Designing a nanobody against a Roadblock/LAMTOR2 domain-containing protein

A surface of mixed charge is a difficult thing to bind. Its ionized groups give up water when covered, and a side chain that complements one may repel the next. The site on this Roadblock/LAMTOR2 domain-containing protein from Nitrososphaerota poses that problem: acids and bases alternate along a helix, beside a tyrosine and a loop bearing an exposed isoleucine. All structures and binding outcomes described here are calculated, and none comes from an experiment.

Target sequence: MLDATNDVQLHTAKEICDRILYSHSKIRSTSICEDNGVIICSEQKINSEPLLSREEGYASLIQATARFFNRKIHDDGFGQTLFSLTMHEKIARIAIPLTSKHVILMSIENDVNHTDLIMNKIYPIIIEKRFSDVISLKQN

Starting nanobody: QVQLQESGGGLVQPGGSLRLSCAASGDISNILRMGWYRQSPGKQRELVATINKYGDTDHVYSVKGRFTISRENAKNAWYLQMNSLKPEDTGVYYCHADGYYSPPSWGQGTQVTVSS

Predicted structure:
Amino acid sequence: MLDATNDVQLHTAKEICDRILYSHSKIRSTSICEDNGVIICSEQKINSEPLLSREEGYASLIQATARFFNRKIHDDGFGQTLFSLTMHEKIARIAIPLTSKHVILMSIENDVNHTDLIMNKIYPIIIEKRFSDVISLKQN
Amino acid sequence: QVQLQESGGGLVQPGGSLRLSCAASGDISNILRMGWYRQSPGKQRELVATINKYGDTDHVYSVKGRFTISRENAKNAWYLQMNSLKPEDTGVYYCHADGYYSPPSWGQGTQVTVSS
């Protein structure tokens, strides 16, 4: 049988997280979350010091997921959401759609051109043909 | 399933070197990431270094510049070169493999003791 099982999706999600995490030295962590708040995978650089407690970090991922999917309610009018960027004094957070039900969440150092990182390092990984069955970035 | 066998541990003086080896057998095509963990007495097992199937490596700061993880594809083997060893590096070192479809596999561990 071809695809569309939880095991296949988990496997591909873990590979995507790993590829993105190591695509640039300024990426501190990468997670993939479902629209229901389930964390599919979460990876971080060994030396990234946590800025939040474990409980706060977990809650932050759930809240970021909810915010991301709430923004998509206007996609019919504005077109598909490409990414969101939140800049804090110590860290930047980026959300990128992966599938209609999944979002990639990243924490990234502030001293980088975030738009360039997204377009030239992260998006090429997401759109690789071997991931197309899982990613399904088709809008309509 | 993947089976892992460590070797290369031992007793060494501070400032010395050791090279740990991990040989993998079984379903090795399923390996996404290999790593070395260590466990000091009374502490939890901690990640020391990792290498993925693309060759990307990461090392915990306390060993960066002193330890180097590497792989030898022809032998399905991974290595941890440990230089400038310190007493705080003492512990049991475990080889670890994380795969696409299965739970992680662990070796049985090899003892490293750094003391005068």

Residues are numbered sequentially along each chain, not by an antibody convention. At the outset, the nanobody's CDR1 meets target Lys14 and Asp18, CDR2 stretches from Glu15 to the loop at Ile46 and Asn47, and CDR3 lies against His11, Lys14 and Glu15. Framework residues also touch the target loop. Every mutation is in the nanobody, and each mutant is made from and compared with the incumbent, the best design up to that point.

1. Arg33Lys strengthens predicted binding. In CDR1, the arginine forms a salt bridge with target Asp18; the lysine keeps it and also pairs with Glu43. Its compact charged tip probably fits better between these acids. The mutant becomes the incumbent.

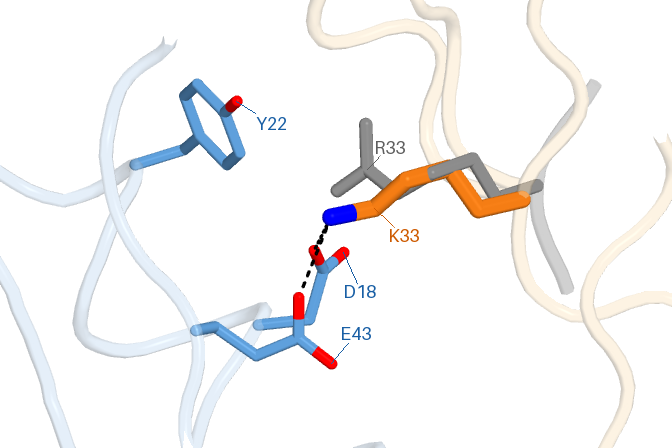
Arg33Lys near target Asp18, Tyr22 and Glu43, with the old side chain gray, the new one orange and target residues blue, as in all the close-ups. Only one of the repeated predictions is pictured each time, with dashes for its possible hydrogen bonds; the text follows the consensus of the predictions, so the two can differ.

2. Lys33Tyr/Tyr54Ser/Gly99Asp makes predicted binding much weaker, and no reliable pose emerges. The mutations remove the cation serving target Asp18 and Glu43, along with the CDR2 ring that lies against Glu15, Arg19 and Arg130. They also put an acid in CDR3, where the glycine backbone hydrogen-bonds to Lys14. Their separate effects are unknown.

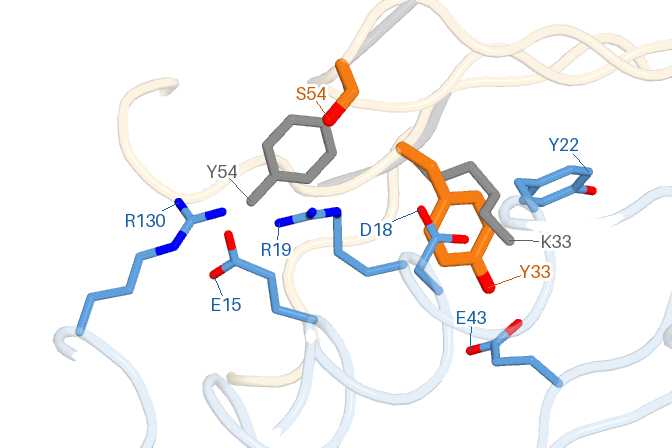
Lys33Tyr and Tyr54Ser overlaid on the incumbent's pose, with target Glu15, Asp18, Arg19, Tyr22, Glu43 and Arg130.

3. With Asp58Glu/Tyr100Arg, predicted binding falls sharply. In the incumbent, Asp58 of CDR2 hydrogen-bonds to target Tyr22 and the Ile46 backbone, while Tyr100 of CDR3 rests on His11 and hydrogen-bonds to Glu15. Arginine might suit Glu15 yet be repelled by Lys14, but the mutant has no dependable pose in which to check this.

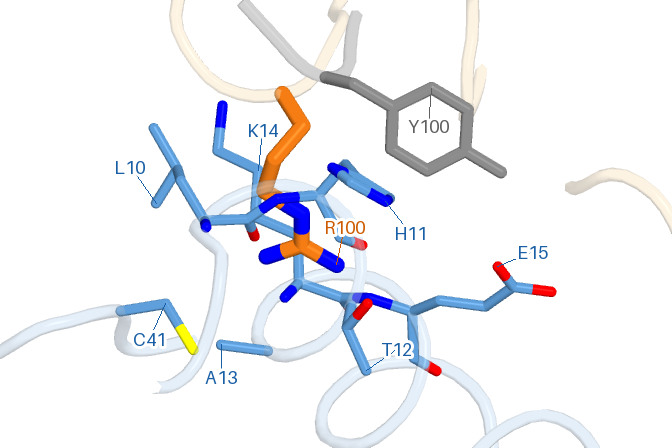
Tyr100Arg overlaid on the incumbent's pose, with target residues including His11, Lys14 and Glu15.

4. Tyr54Arg/Thr57Ile/Asp58Met is predicted to bind far more weakly, with no settled placement. Within CDR2, it brings a cation toward target Arg19 and Arg130 and removes the carboxylate that bonds to Tyr22 and Ile46. Either could be costly. Thr57 only grazes Tyr22, so has less contact to lose.

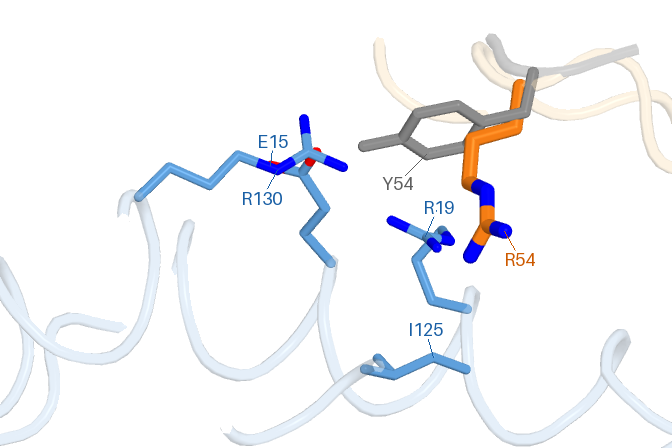
Tyr54Arg overlaid on the incumbent's pose, with target Glu15, Arg19, Ile125 and Arg130.

5. Leu32Phe/Gly99Asp leaves predicted binding essentially unchanged. In CDR1, Phe32 keeps leucine's contact with target Lys14 but loses Glu15. Asp99 only brushes Lys14 despite their opposite charges. The backbone hydrogen bond to that lysine passes from position 99 to Tyr100, and nanobody Asp98 loses its salt bridge to it. Gains and losses may cancel, and the incumbent stands.

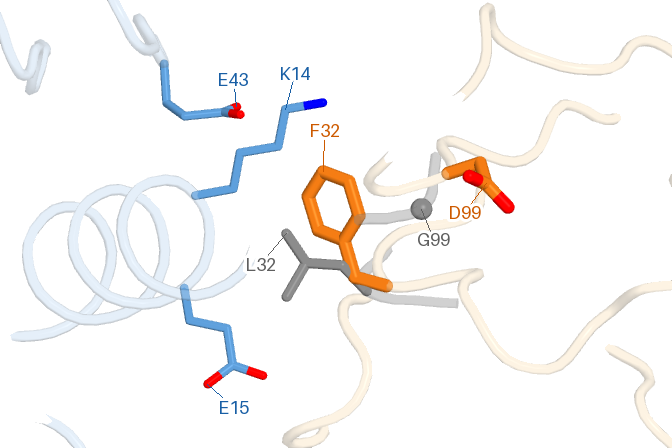
Leu32Phe and Gly99Asp beside target Lys14, Glu15 and Glu43.

6. Lys33Asn/Lys53Gln greatly weakens predicted binding and leaves the pose uncertain. Lys33 pairs with target Asp18 and Glu43, and Lys53 of CDR2 with Glu15. Neutral amides can donate hydrogen bonds but cannot balance these charges, a likely reason for the loss.

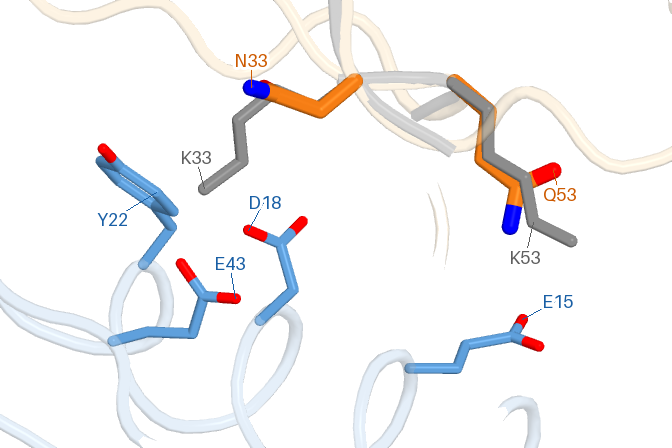
Lys33Asn and Lys53Gln overlaid on the incumbent's pose, with target Glu15, Asp18, Tyr22 and Glu43.

7. Tyr54Leu alone gives much weaker predicted binding, without a credible pose. Leucine cannot reproduce the tyrosine's hydrogen bonds to target Glu15 and Arg130, or its flat face against Arg19. This incumbent appears to depend on some of those interactions.

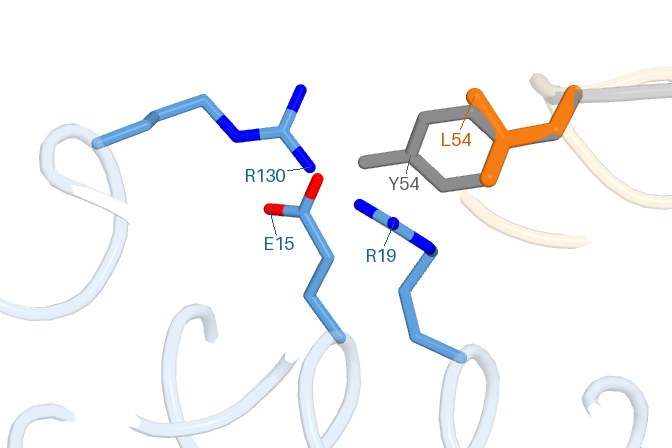
Tyr54Leu with target Glu15, Arg19 and Arg130.

8. Predicted binding is weaker for Asp98Glu. In CDR3, the aspartate forms a salt bridge with target Lys14 while sitting near the like charge of Glu43. Glutamate loses the attraction and keeps the repulsion, and nanobody Leu32 slips away from Glu15. The extra methylene seems to misplace the charge.

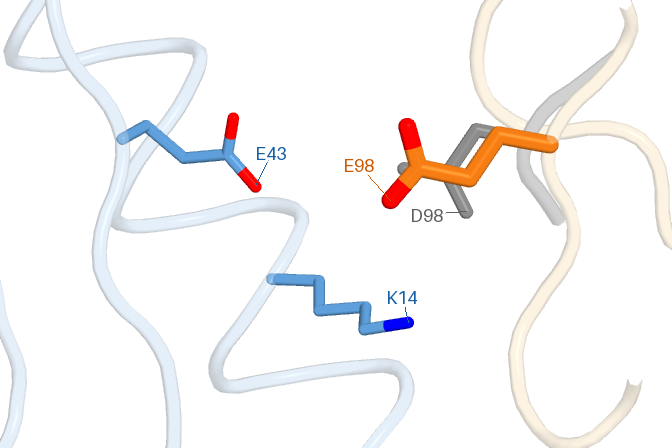
Asp98Glu with target Lys14 and Glu43.

9. Tyr54Phe/Asp56Ser lowers predicted binding steeply, and the model finds no convincing complex. Phenylalanine retains the ring but lacks the hydroxyl for bonding to target Glu15 and Arg130. Serine shortens the CDR2 side chain that leans on Tyr22. Keeping an aromatic group at 54 is not enough in this combination.

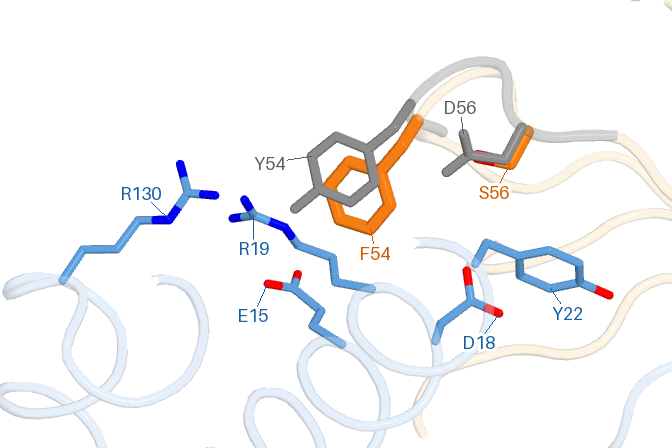
Tyr54Phe and Asp56Ser with target Glu15, Asp18, Arg19, Tyr22 and Arg130.

10. Leu32His/Asp56Asn gives stronger predicted binding and replaces the incumbent. His32 still touches target Lys14 but exchanges Glu15 for Asp18, while Asn56 stays against Tyr22. A polar ring and the removal of a negative charge may both suit the neighborhood of Asp18, though neither is tested alone. The loop contacts also shift: nanobody Asp58 leaves Tyr22 for Lys45, and Tyr61 gains a backbone hydrogen bond with Ile46 as His59 loses its bond to Asn47.

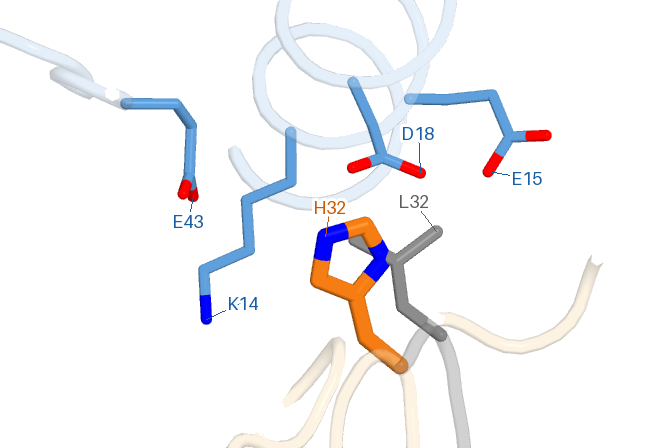
Leu32His with target Lys14, Glu15, Asp18 and Glu43.

11. For Tyr54Gln/Asp58Gly/His59Glu, predicted binding is far weaker and no pose is trustworthy. Glycine removes the side chain that fits against target Lys45 and Ile46, and glutamine replaces the ring on Arg19. His59 has only marginal contact with the target loop by now, so the other mutations are the more obvious suspects.

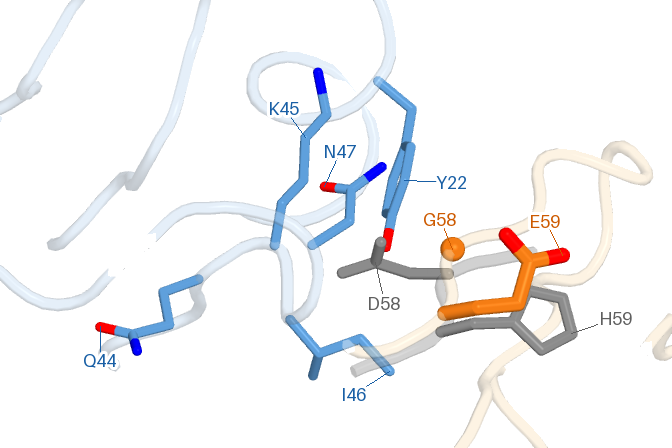
Asp58Gly and His59Glu beside the target segment from Gln44 to Asn47, and Tyr22.

12. Lys33Ser/Asp58Glu weakens predicted binding severely, leaving the placement unresolved. Serine cannot maintain the lysine's salt bridge to target Glu43, whereas glutamate preserves the charge next to Lys45 and Ile46. Losing the cation is the more drastic chemical change, but the pair does not isolate it.

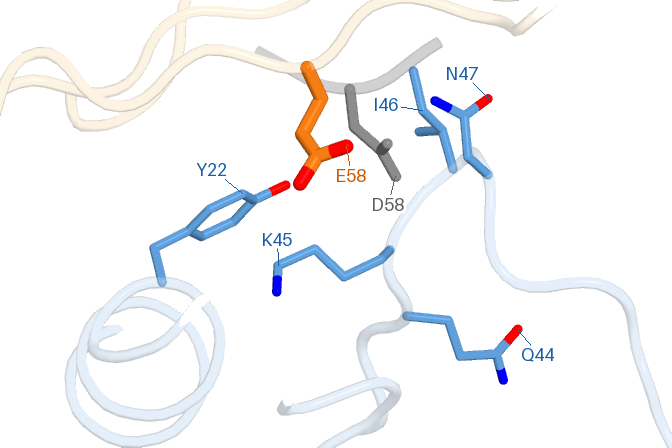
Asp58Glu with target Tyr22, Gln44, Lys45, Ile46 and Asn47.

13. Tyr54Asp/Gly99Asp yields weaker predicted binding. Asp54 gives up the hydrogen bond to target Glu15 and scarcely reaches Arg19, while Asp99 loses the backbone bond to Lys14. Nanobody His32 also loses contact with Lys14 and Asp18. Neither new acid forms a salt bridge, perhaps because these bases have acidic neighbors.

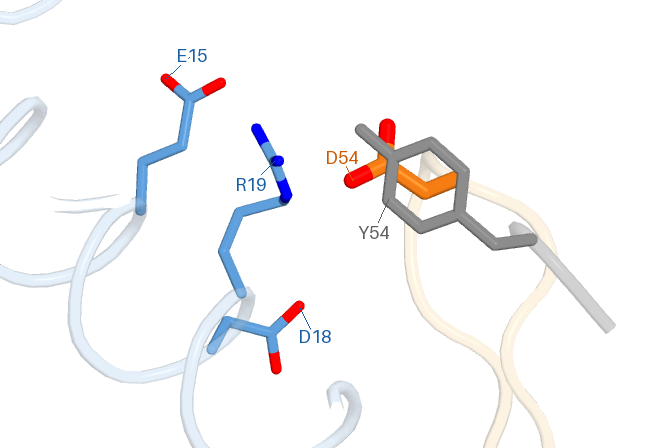
Tyr54Asp with target Glu15, Asp18 and Arg19.

14. Tyr54Leu/Asp58Glu/Ser102Gly is predicted to bind more strongly and becomes the incumbent. Leu54 nestles against target Glu15, Asp18 and Arg19. The longer Glu58 hydrogen-bonds to Tyr22 while still holding Lys45 and Ile46, and the backbones of nanobody His59 and Tyr61 bond to Asn47. Position 102 in CDR3 has no lasting target contact before or after. Tyr54Leu is very costly alone in mutant 7, so its effect evidently depends on context, here the accompanying mutations or those inherited from mutant 10. Likewise, Glu58 need not be the cause of the losses in mutants 3 and 12.

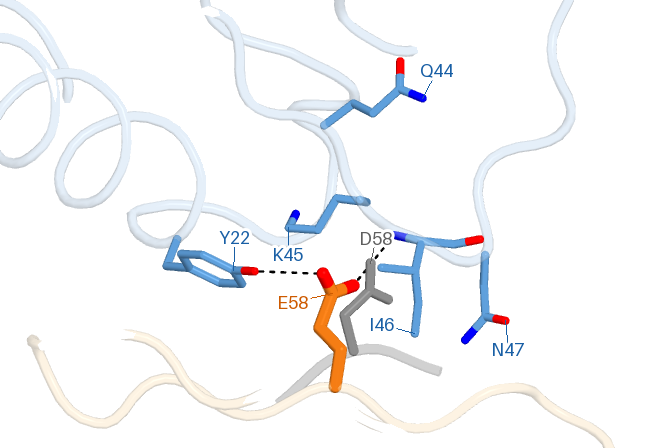
Asp58Glu with target Tyr22, Gln44, Lys45, Ile46 and Asn47.

15. Tyr101Thr makes little difference to predicted binding. This CDR3 tyrosine covers target Asn6, Asp7 and Leu10 and hydrogen-bonds to Asn6 and Asp7, whereas threonine merely skims Leu10. The contacts do not explain why so much can be lost so cheaply. The incumbent keeps Tyr101.

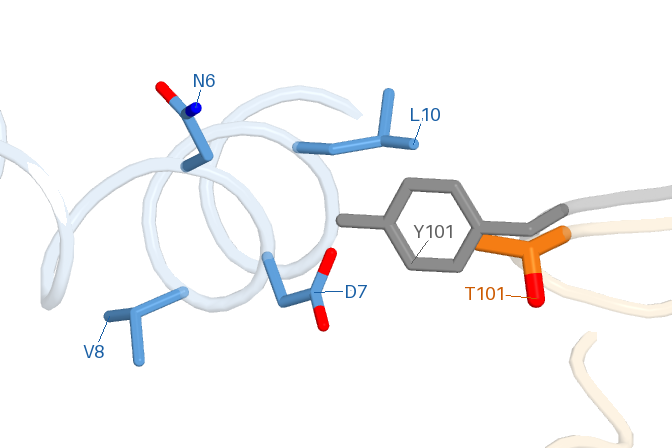
Tyr101Thr with target Asn6, Asp7, Val8 and Leu10.

16. Lys33Leu/Leu54Glu brings a large drop in predicted binding, with no well-defined pose. It removes the partner of target Glu43 and sets a carboxylate beside Glu15 and Asp18. Both changes look electrostatically unfavorable, even with Arg19 nearby.

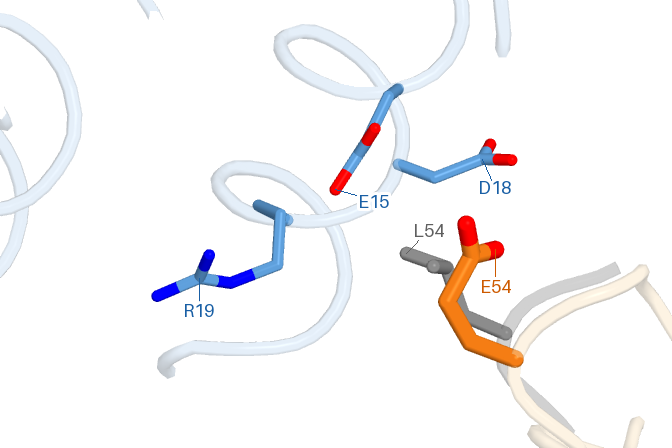
Leu54Glu overlaid on the incumbent's pose, with target Glu15, Asp18 and Arg19.

17. Predicted binding strengthens with Lys53Ser/Gly99Phe, and the mutant is carried forward. Lys53 no longer has a steady target partner in the incumbent, and serine acquires none. Phe99 restores the backbone hydrogen bond to target Lys14, while nanobody Tyr101 trades its bond to the Asp7 side chain for bonds to the Val8 and His11 backbone. The phenyl ring has no evident target contact, so any benefit from it may come from restraining CDR3.

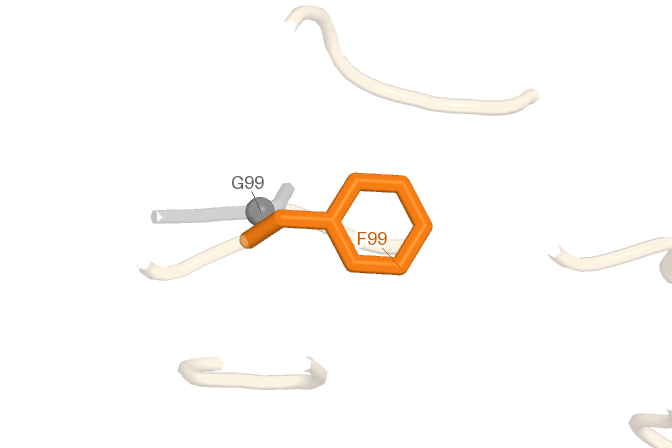
Gly99Phe, with no target residue close enough to be drawn.

Mutant 17 is the best design overall, with a confidently modelled interface and much stronger predicted binding than the starting nanobody. It carries Leu32His/Arg33Lys/Lys53Ser/Tyr54Leu/Asp56Asn/Asp58Glu/Gly99Phe/Ser102Gly.

Final nanobody: QVQLQESGGGLVQPGGSLRLSCAASGDISNIHKMGWYRQSPGKQRELVATINSLGNTEHVYSVKGRFTISRENAKNAWYLQMNSLKPEDTGVYYCHADFYYGPPSWGQGTQVTVSS

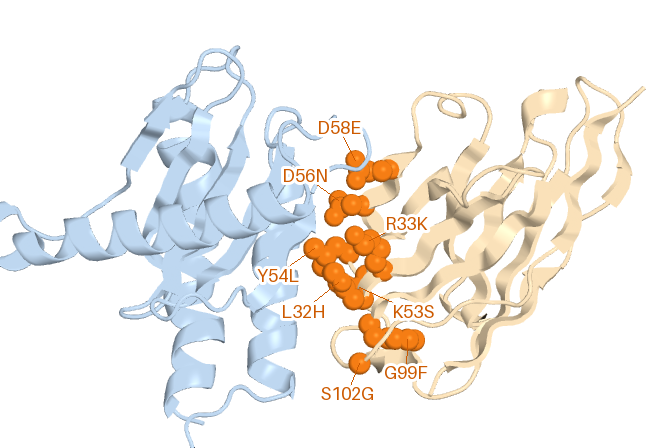
The final complex, with the target pale blue, the nanobody pale orange and side chains that differ from the start shown as orange spheres.

For this target, the predictions favor lysine at nanobody position 33, facing target Glu43. It improves on arginine, and every mutant with a neutral residue there fares far worse, although each carries other mutations. Along the helix, the favored set is a polar His32 at target Lys14 and Asp18, a neutral Asn56 on Tyr22, and a bulky, uncharged residue at 54 against Arg19. Tyrosine serves at 54 in the earlier designs, and leucine only in the later setting.

At the target loop, the predictions favor an acid at 58, with glutamate spanning Tyr22 and the Ile46 backbone. Nanobody Leu47 and Val60 cover Ile46, and the backbones of His59 and Tyr61 hold Asn47. In CDR3, the best design bonds to target Lys14 through the backbone of Phe99 and lays Tyr100 against His11, while the ring at 101 appears dispensable.

The changes to avoid, on these predictions, are removing the cation at 33, placing a charged or very small residue at 54, and lengthening Asp98. An acid at 99 shows no advantage. On this mixed surface, a charge seems useful only when it reaches its partner without crowding a like charge next door.